The target is a MarR family transcriptional regulator.

Target sequence: MIVLSKRERETLREISKWSCFYAHWQPKTRAKLEKMNLVANVEPEGKAENYQLTKKGRELLKQLTDAGAYS

Starting nanobody, numbered sequentially along the chain: DVQLVESGGGLVQPGGSLRLSCAASGFISRILAMSWFRQAPGKEREFIGAINWRGGSTYYADSEKGRFTISRDNSKNTLYLQMNSLRPEDTAVYYCAAVARRSPTSTGLTSYWGQGTLVTVSS

A model of the two together, with the target as the first chain:
């Protein structure tokens, strides 16, 4: 079971809302979520890093939402 | 390509307000998001916040809460930063940035930056 801080779970949800999420917008928290395999850089060419939720990240977001963590 | 031009910087007293503008031109249909950054002398560039260009939702850095508001006017292709309750530590060059597709057919993204506008908060 993954336990996220408030900042981490809010950042996870925020990344889910964007068609692009650039690496420089929230670099420390995004890096932590990336280490947990909850988000990943989907930009293959590397000039503008674009972070999106992984399958694991989307499943965790749903679990947190269903548990009322964002209410 | 996308060109970004900031304006509205200047000298303001502590407690004052200032609205910055960033006009976008060129291949603006490729823009996915726009954002504001600032850089004070001797410091690293700091993210302030971003706006999703299509949907208009905003996201602010954790360190920036409550005093600054990002908005846009799509009819003018212009991004705004409303800054209230300004303090001397807000003194910096403020930059507008855009994340956009590199071409109409590319999945790749790139960033464009304005030249910056100086805000000085001092008595």
């Amino acid at each position: 079971m993954i336990v996220l801080s408030k900042r981490e779970r809010e950042t996870l949800r925020e990344i889910s809302k964007w068609s692009c999420f650039y690496a420089h917008w929230q670099p420390k928290t995004r890096a932590k979520l990336e280490k947990m395999n909850l988000v990943a850089n989907v930009e293959p060419e590397g000039k503008a890093e674009n972070y999106q939720l992984t399958k694991k990240g989307r499943e965790l977001l749903k679990q947190l939402t269903d548990a009322g963590a964002y209410s | 390509d996308v060109q970004l031009v900031e304006s509205g910087g200047g000298l303001v007293q502590p407690g004052g307000s200032l609205r910055l503008s960033c006009a976008a031109s060129g291949f603006i249909s490729r823009i996915l998001a726009m954002s504001w950054f600032r850089q004070a002398p001797g410091k690293e560039r700091e993210f302030i916040g971003a706006i999703n260009w299509r949907g208009g939702s905003t996201y602010y850095a954790d360190s920036e809460k409550g005093r600054f508001t990002i908005s846009r006017d799509n009819s003018k292709n212009t991004l705004y930063l409303q800054m209230n309750s300004l303090r001397p530590e807000d003194t910096a060059v403020y930059y507008c940035a855009a994340v956009a597709r590199r071409s109409p057919t590319s999945t790749g993204l790139t960033s464009y930056w304005g030249q910056g506008t100086l805000v000085t908060v001092s008595s």

All structures and outcomes are computed rather than measured, with each effect judged by comparing predicted interfaces.

## Step 1: Y59W and S111D

The binder receives Y59W in CDR2 and S111D in CDR3. The starting design has no reliable placement on the target, so neither original residue has assignable contacts. The pair is computed to be favorable, and the variant becomes the incumbent, the design on which further substitutions are made.

Trp59 lies against target Thr11, Glu14, Trp18, Phe21, Trp25 and Gln26, with a hydrogen bond to the Trp25 backbone. Asp111 contacts target Tyr22 and hydrogen-bonds to it. Aromatic packing and a directional polar contact plausibly orient the binder, although their contributions cannot be separated.

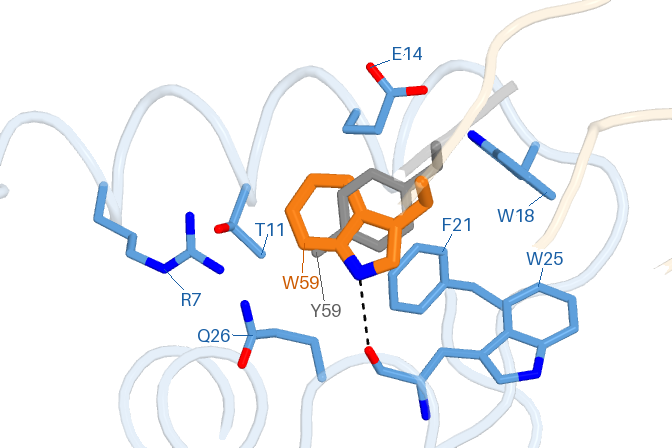
Y59W is shown among target residues including Glu14, Trp18, Phe21 and Trp25, with the old side chain gray, the new one orange and the target's residues blue. Here and below, any dashes link polar atoms that lie close in one sampled model; the description keeps to bonds found in a majority of the models.

## Step 2: S57Y and L109K

S57Y enlarges a CDR2 serine resting on target Trp18, while L109K replaces a CDR3 leucine lying against target Glu43 and Asn50. The result is computed to be unfavorable, and the incumbent stands.

The variant cannot be placed with confidence. Tyrosine may crowd the target's indole ring, or lysine may lose more in nonpolar packing than it gains from the nearby glutamate.

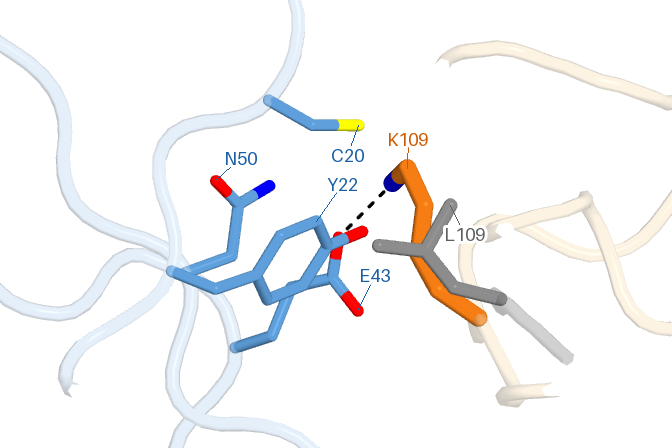
L109K is shown with target Cys20, Tyr22, Glu43 and Asn50.

## Step 3: A50V and I51V

In CDR2, A50V alters a residue touching target Trp18 and Trp25, and I51V shortens one that only grazes Trp18. These substitutions are computed to be favorable, and both are carried forward.

Each valine keeps its predecessor's partners, but the surrounding contacts shift. Ser57 gains a hydrogen bond to target Glu14, Val99 reaches target Trp25, and Leu109 meets target Cys20. Meanwhile Ala33 leaves target Trp18, and Trp59 loses its packing and hydrogen bond with target Trp25. The benefit may reflect a resettling of the whole interface.

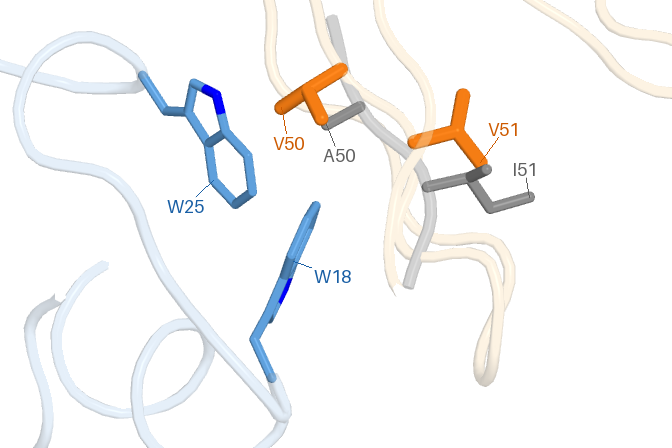
A50V and I51V appear beside target Trp18 and Trp25.

## Step 4: L32V, V99L, L109M and D111T

L32V shortens a CDR1 residue contacting target Ser19 and Cys20. In CDR3, V99L alters a contact with target Cys20, Tyr22 and Trp25, L109M one with Cys20, and D111T the hydrogen-bond partner of Tyr22. Together they are computed to be strongly unfavorable, and none is kept.

No dependable binding mode remains. Three substitutions preserve hydrophobicity but change the shapes gathered around target Cys20, and the fourth removes a carboxylate. Either disturbance could be responsible.

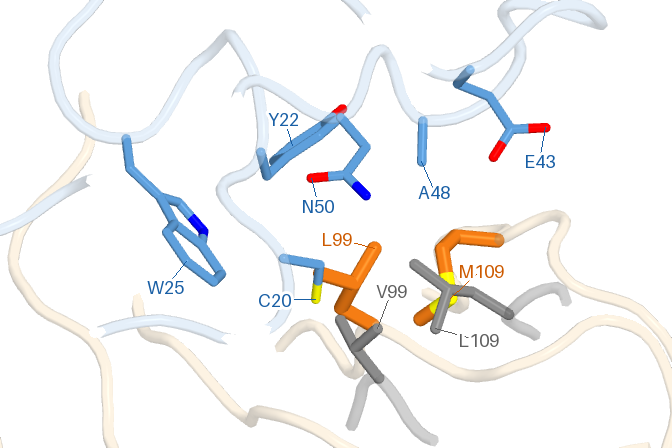
V99L and L109M are drawn with target residues including Cys20, Tyr22 and Trp25.

## Step 5: W59Y and T107R

W59Y restores the original CDR2 tyrosine where tryptophan touches target Thr11, Glu14, Trp18 and Gln26. T107R replaces a CDR3 threonine in marginal contact with target Glu43. Computed to be favorable, this variant takes over as the incumbent.

Tyr59 packs against target Glu14, Trp18, Phe21 and Gln26 and hydrogen-bonds to the last, whereas Arg107 only brushes target Val42 and Glu43. Binder Asp62 gains a hydrogen bond to target Gln26, and target Glu43 acquires a salt bridge with binder Arg101 and a backbone hydrogen bond with binder Leu109. These polar gains may outweigh the losses: the Ser57 hydrogen bond to target Glu14, and the packing of Leu32 and Phe47 on target Ser19 and His24, respectively.

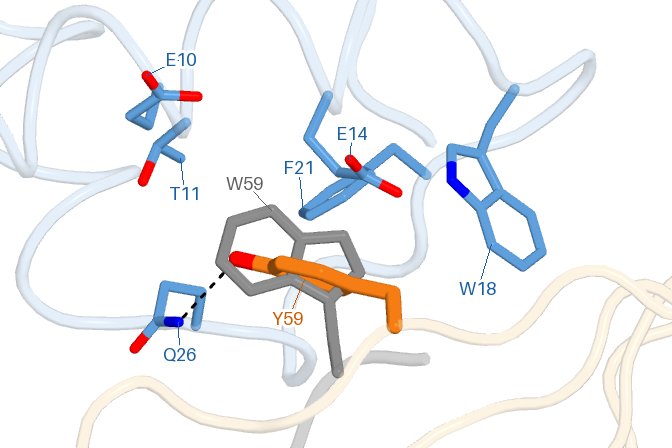
W59Y is shown among target residues including Glu14, Trp18, Phe21 and Gln26.

## Step 6: A33S, N52S, T58I and D111G

A33S changes a CDR1 contact with target Trp25. In CDR2, N52S changes a contact with target Trp18, and T58I a residue skimming target Glu14 and Trp18. D111G removes the CDR3 side chain that bonds to target Tyr22 and touches Ala48. The set is computed to be highly unfavorable and is discarded.

The binder's position becomes uncertain. Glycine cannot replace the aspartate's side-chain hydrogen bond and may loosen the loop, though the other three substitutions could also contribute.

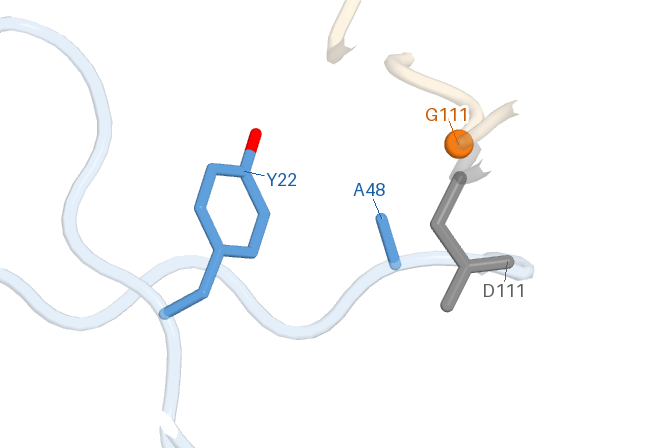
D111G appears with target Tyr22 and Ala48.

## Step 7: A33I and D111E

A33I adds bulk to the CDR1 alanine against target Trp25, and D111E lengthens the CDR3 acid that engages target Tyr22 and Ala48. The incumbent remains, as the pair is computed to be unfavorable by a wide margin.

No trustworthy contacts can be assigned. Glutamate retains the charge, but its extra methylene may misplace the hydrogen-bond acceptor. Equally, isoleucine may not fit beside the target's tryptophan.

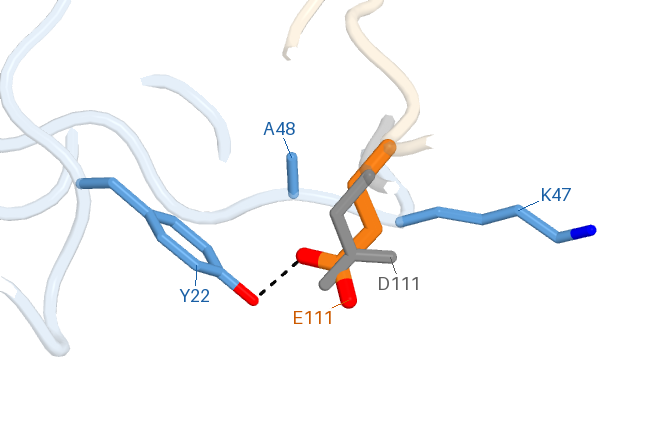
D111E is shown near target Tyr22, Lys47 and Ala48.

## Step 8: A33F and V50M

A33F in CDR1 and V50M in CDR2 enlarge two residues touching target Trp25, the second of which also touches target Trp18. Their effect is computed to be strongly unfavorable, so neither is retained.

Both new side chains contact the two tryptophans, and Phe33 also reaches target Cys20. However, Leu32 loses that cysteine, Tyr59 stops packing against target Gln26, and Asp62 loses a salt bridge with target Arg7. Added bulk at the center probably displaces the contacts around it.

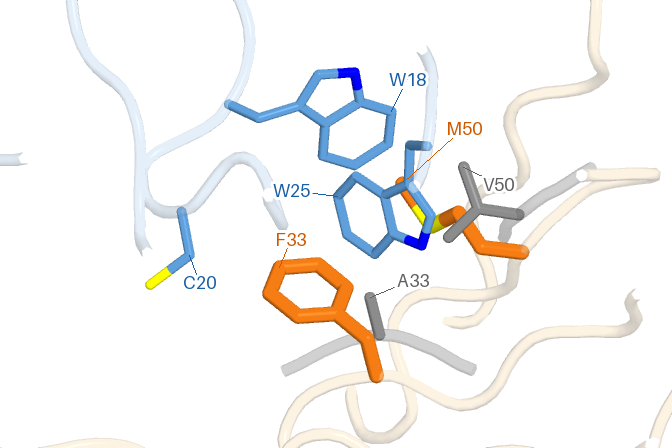
A33F and V50M are drawn with target Trp18, Cys20 and Trp25.

## Step 9: I28T and R54S

I28T in CDR1 and R54S in CDR2 replace residues that make no consistent contact with the target. The change is computed to be favorable and yields a new incumbent.

Thr28 and Ser54 likewise lack steady partners, so the contacts do not explain the gain. An indirect effect on loop conformation is possible.

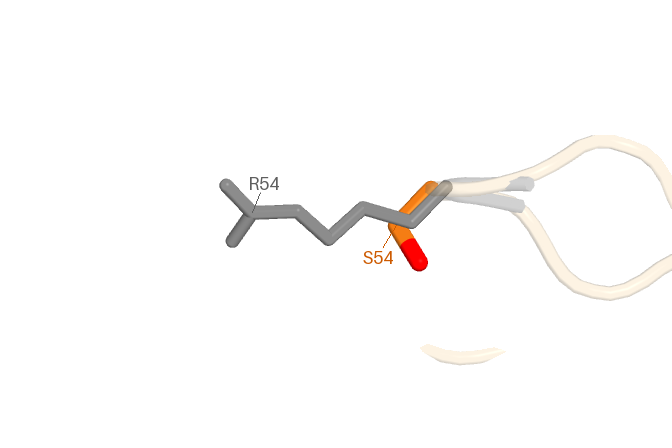
R54S is shown with no target residue close enough to draw.

## Step 10: P104S and T105Y

P104S and T105Y alter adjacent CDR3 residues, neither in sustained contact with the target. The pair is computed to be roughly neutral, and the incumbent is unchanged.

Neither replacement engages the target steadily. This stretch of the loop seems to tolerate quite different side chains, probably because it lies outside the interface.

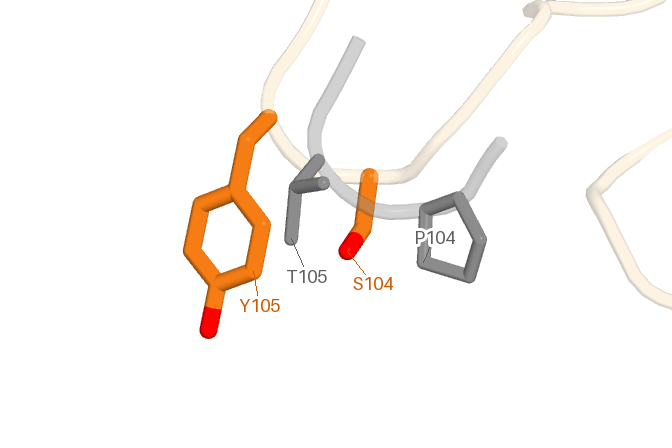
P104S and T105Y appear without any target residue in drawing range.

## Step 11: L32G and T58I

L32G removes the CDR1 side chain resting on target Cys20, and T58I replaces a CDR2 threonine that scarcely reaches target Glu14. This variant is computed to be very unfavorable and is set aside.

Neither position now holds a steady contact. Loss of nonpolar packing on the cysteine, along with glycine's flexibility, is a likely cause. T58I cannot be excluded, however, since it is also part of the unfavorable set in step 6.

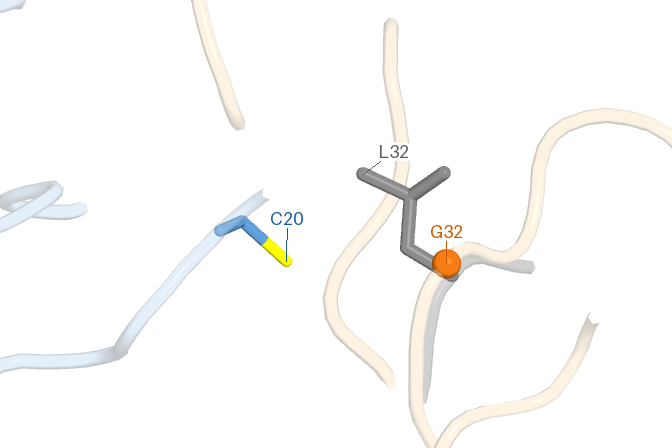
L32G is shown beside target Cys20.

## Step 12: V50A, V51I, N52D and V99I

V50A and V51I restore the original CDR2 residues where Val50 touches target Trp18 and Trp25 and Val51 grazes Trp18. N52D puts a charge on another CDR2 contact with target Trp18, and V99I enlarges a CDR3 contact with target Tyr22. The combination is computed to be strongly unfavorable and is not adopted.

All four positions keep their partners. Framework Phe37 gains target Trp25, while Asp62 loses its hydrogen bond and packing with target Gln26. These shifts give no clear explanation, but desolvating a carboxylate against an indole could be costly, as could crowding the target's tyrosine.

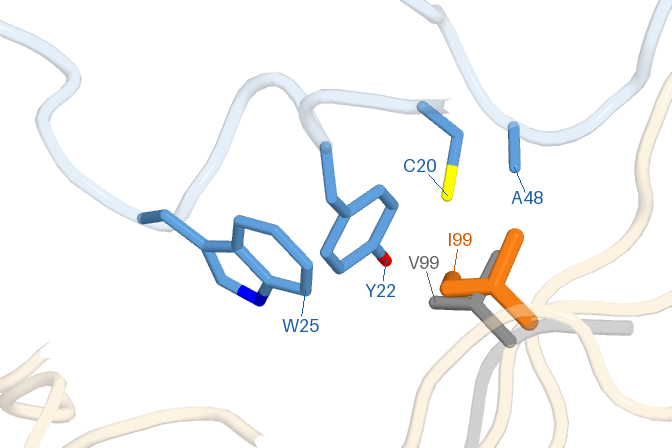
V99I is drawn with target Cys20, Tyr22, Trp25 and Ala48.

## Step 13: V50I and G108S

V50I extends the CDR2 valine against target Trp18 and Trp25, while G108S adds a side chain to a CDR3 glycine lightly touching target Glu43. Computed to be highly unfavorable, the pair leaves the incumbent in place.

The complex is no longer well defined. Isoleucine may overfill the space by the tryptophans, or serine may disfavor a backbone conformation that glycine allows.

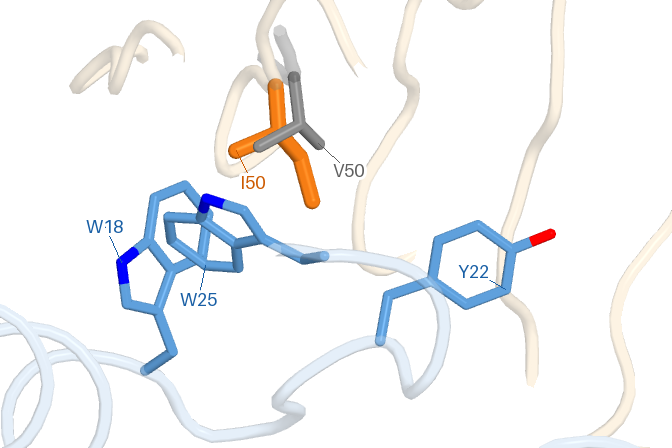
V50I appears with target Trp18, Tyr22 and Trp25.

## Step 14: V50Y and R101G

V50Y introduces a ring at the same CDR2 contact with target Trp18 and Trp25. R101G removes the CDR3 arginine that forms a salt bridge with target Glu43. The outcome is computed to be sharply unfavorable, and both are dropped.

No reliable arrangement is predicted. Crowding at binder position 50 would agree with steps 8 and 13, but the loss of the charge pair is also a credible cause.

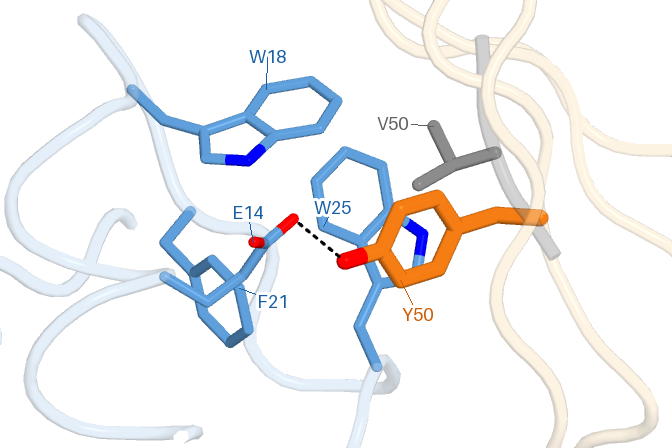
V50Y is shown with target Glu14, Trp18, Phe21 and Trp25.

## Step 15: V50I and Y59W

V50I, at the contact with target Trp18 and Trp25, is now paired with Y59W, which replaces the CDR2 tyrosine that touches target Glu14, Trp18 and Phe21 and bonds to Gln26. The two are computed to be strongly unfavorable, and the incumbent holds.

The binder again lacks a secure placement. Because Trp59 is compatible with a defined complex alongside Ala50 or Val50, suspicion falls on Ile50, although tryptophan may also suit this incumbent less well.

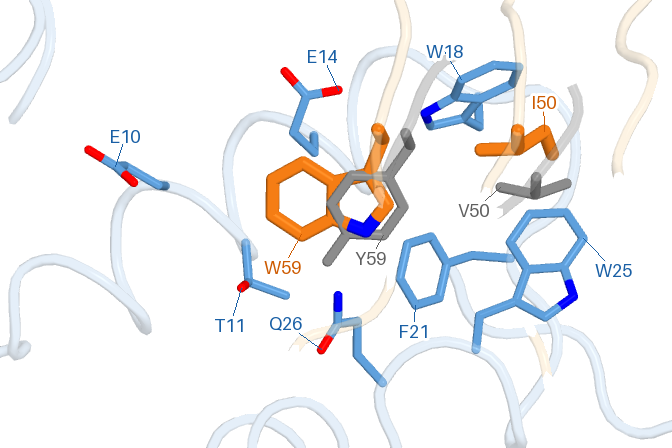
Y59W and V50I are drawn among target residues including Trp18, Phe21, Trp25 and Gln26.

## Step 16: V50A, V51I, G55D and P104S

V50A trims the contact with target Trp18 and Trp25, and V51I changes its neighbor at the fringe of Trp18. They come with G55D in CDR2 and P104S in CDR3, at positions without steady target partners. The set is computed to be favorable, and all four enter the incumbent.

Ala50 touches only target Trp25, Ile51 still grazes target Trp18, and Asp55 and Ser104 make no lasting contact. Binder Ser35, Phe37 and Tyr59 all gain packing on target Trp25, while Asp62 loses target Arg7 and Gln26. Alanine may let the target's indole settle more deeply. Yet the same reversions occur in step 12, and their opposites are favorable in step 3, so their value appears to depend on context. The contrast also points to N52D or V99I as the likely liability in step 12.

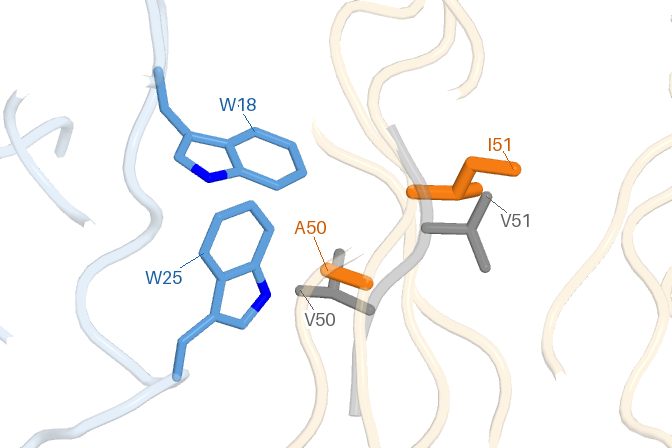
V50A and V51I are shown beside target Trp18 and Trp25.

## Step 17: Y59T, S106M, R107H and D111T

Y59T removes the CDR2 ring contacting target Glu14, Trp18, Phe21, Trp25 and Gln26. In CDR3, S106M and R107H alter residues that brush target Glu43, with the arginine also skimming target Glu45 and Gly46, and D111T replaces the partner of target Tyr22 and Ala48. These substitutions are computed to be heavily unfavorable and are rejected.

The prediction no longer settles on a binding mode. Threonine probably reproduces neither the broad packing of Tyr59 nor the hydrogen-bond geometry of Asp111, though no single cause is isolated.

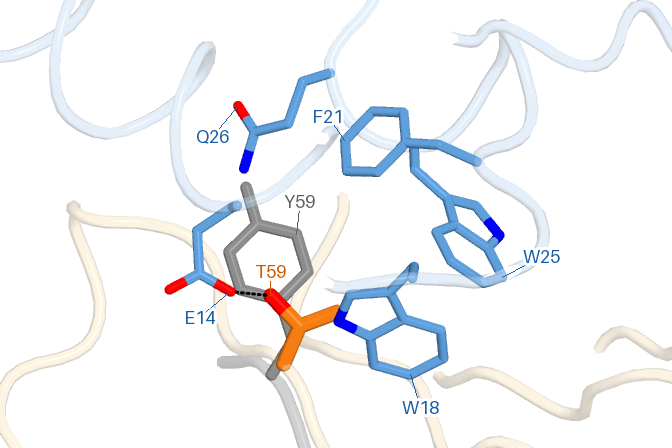
Y59T appears with target Glu14, Trp18, Phe21, Trp25 and Gln26.

## The resulting design

The best design overall comes from step 16. It has a confidently predicted interface and is computed to be far more favorable than the start, from which it differs by I28T, R54S, G55D, P104S, T107R and S111D.

Final sequence: DVQLVESGGGLVQPGGSLRLSCAASGFTSRILAMSWFRQAPGKEREFIGAINWSDGSTYYADSEKGRFTISRDNSKNTLYLQMNSLRPEDTAVYYCAAVARRSSTSRGLTDYWGQGTLVTVSS

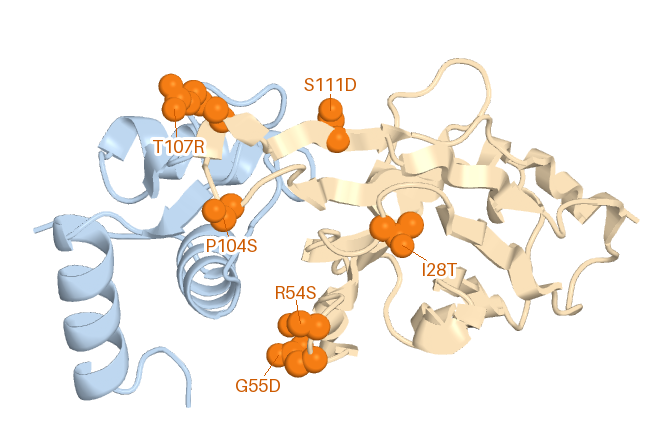
The whole final complex is shown with the target pale blue, the binder pale orange and the side chains that differ from the start as orange spheres.

The predictions favor a binder that fits closely around the target's aromatic loop residues. Target Trp25 is surrounded by binder Ala33, Ser35, Phe37, Phe47, Ala50 and Tyr59, with Ser35 supplying a hydrogen bond. An aromatic residue suits position 59, where tyrosine also covers target Trp18 and Phe21 and bonds to target Gln26, while neutral Asn52 adds a second contact with Trp18. Target Tyr22 hydrogen-bonds to Asp111 and framework Trp113, and the aliphatic Leu32 and Val99 cover target Cys20. On another target loop, Glu43 pairs with the positive charge of binder Arg101, and Lys47 and Ala48 form backbone hydrogen bonds with binder Leu109.

The predictions disfavor variants that replace Ala33, exceed the size of valine at position 50, shorten Leu32 or lose Asp111. Since these substitutions always come with others, each preference is an inference. The favored pattern is small side chains at binder positions 33 and 50, leucine at 32, an aromatic ring at 59, a basic residue at 101 and a short acidic one at 111.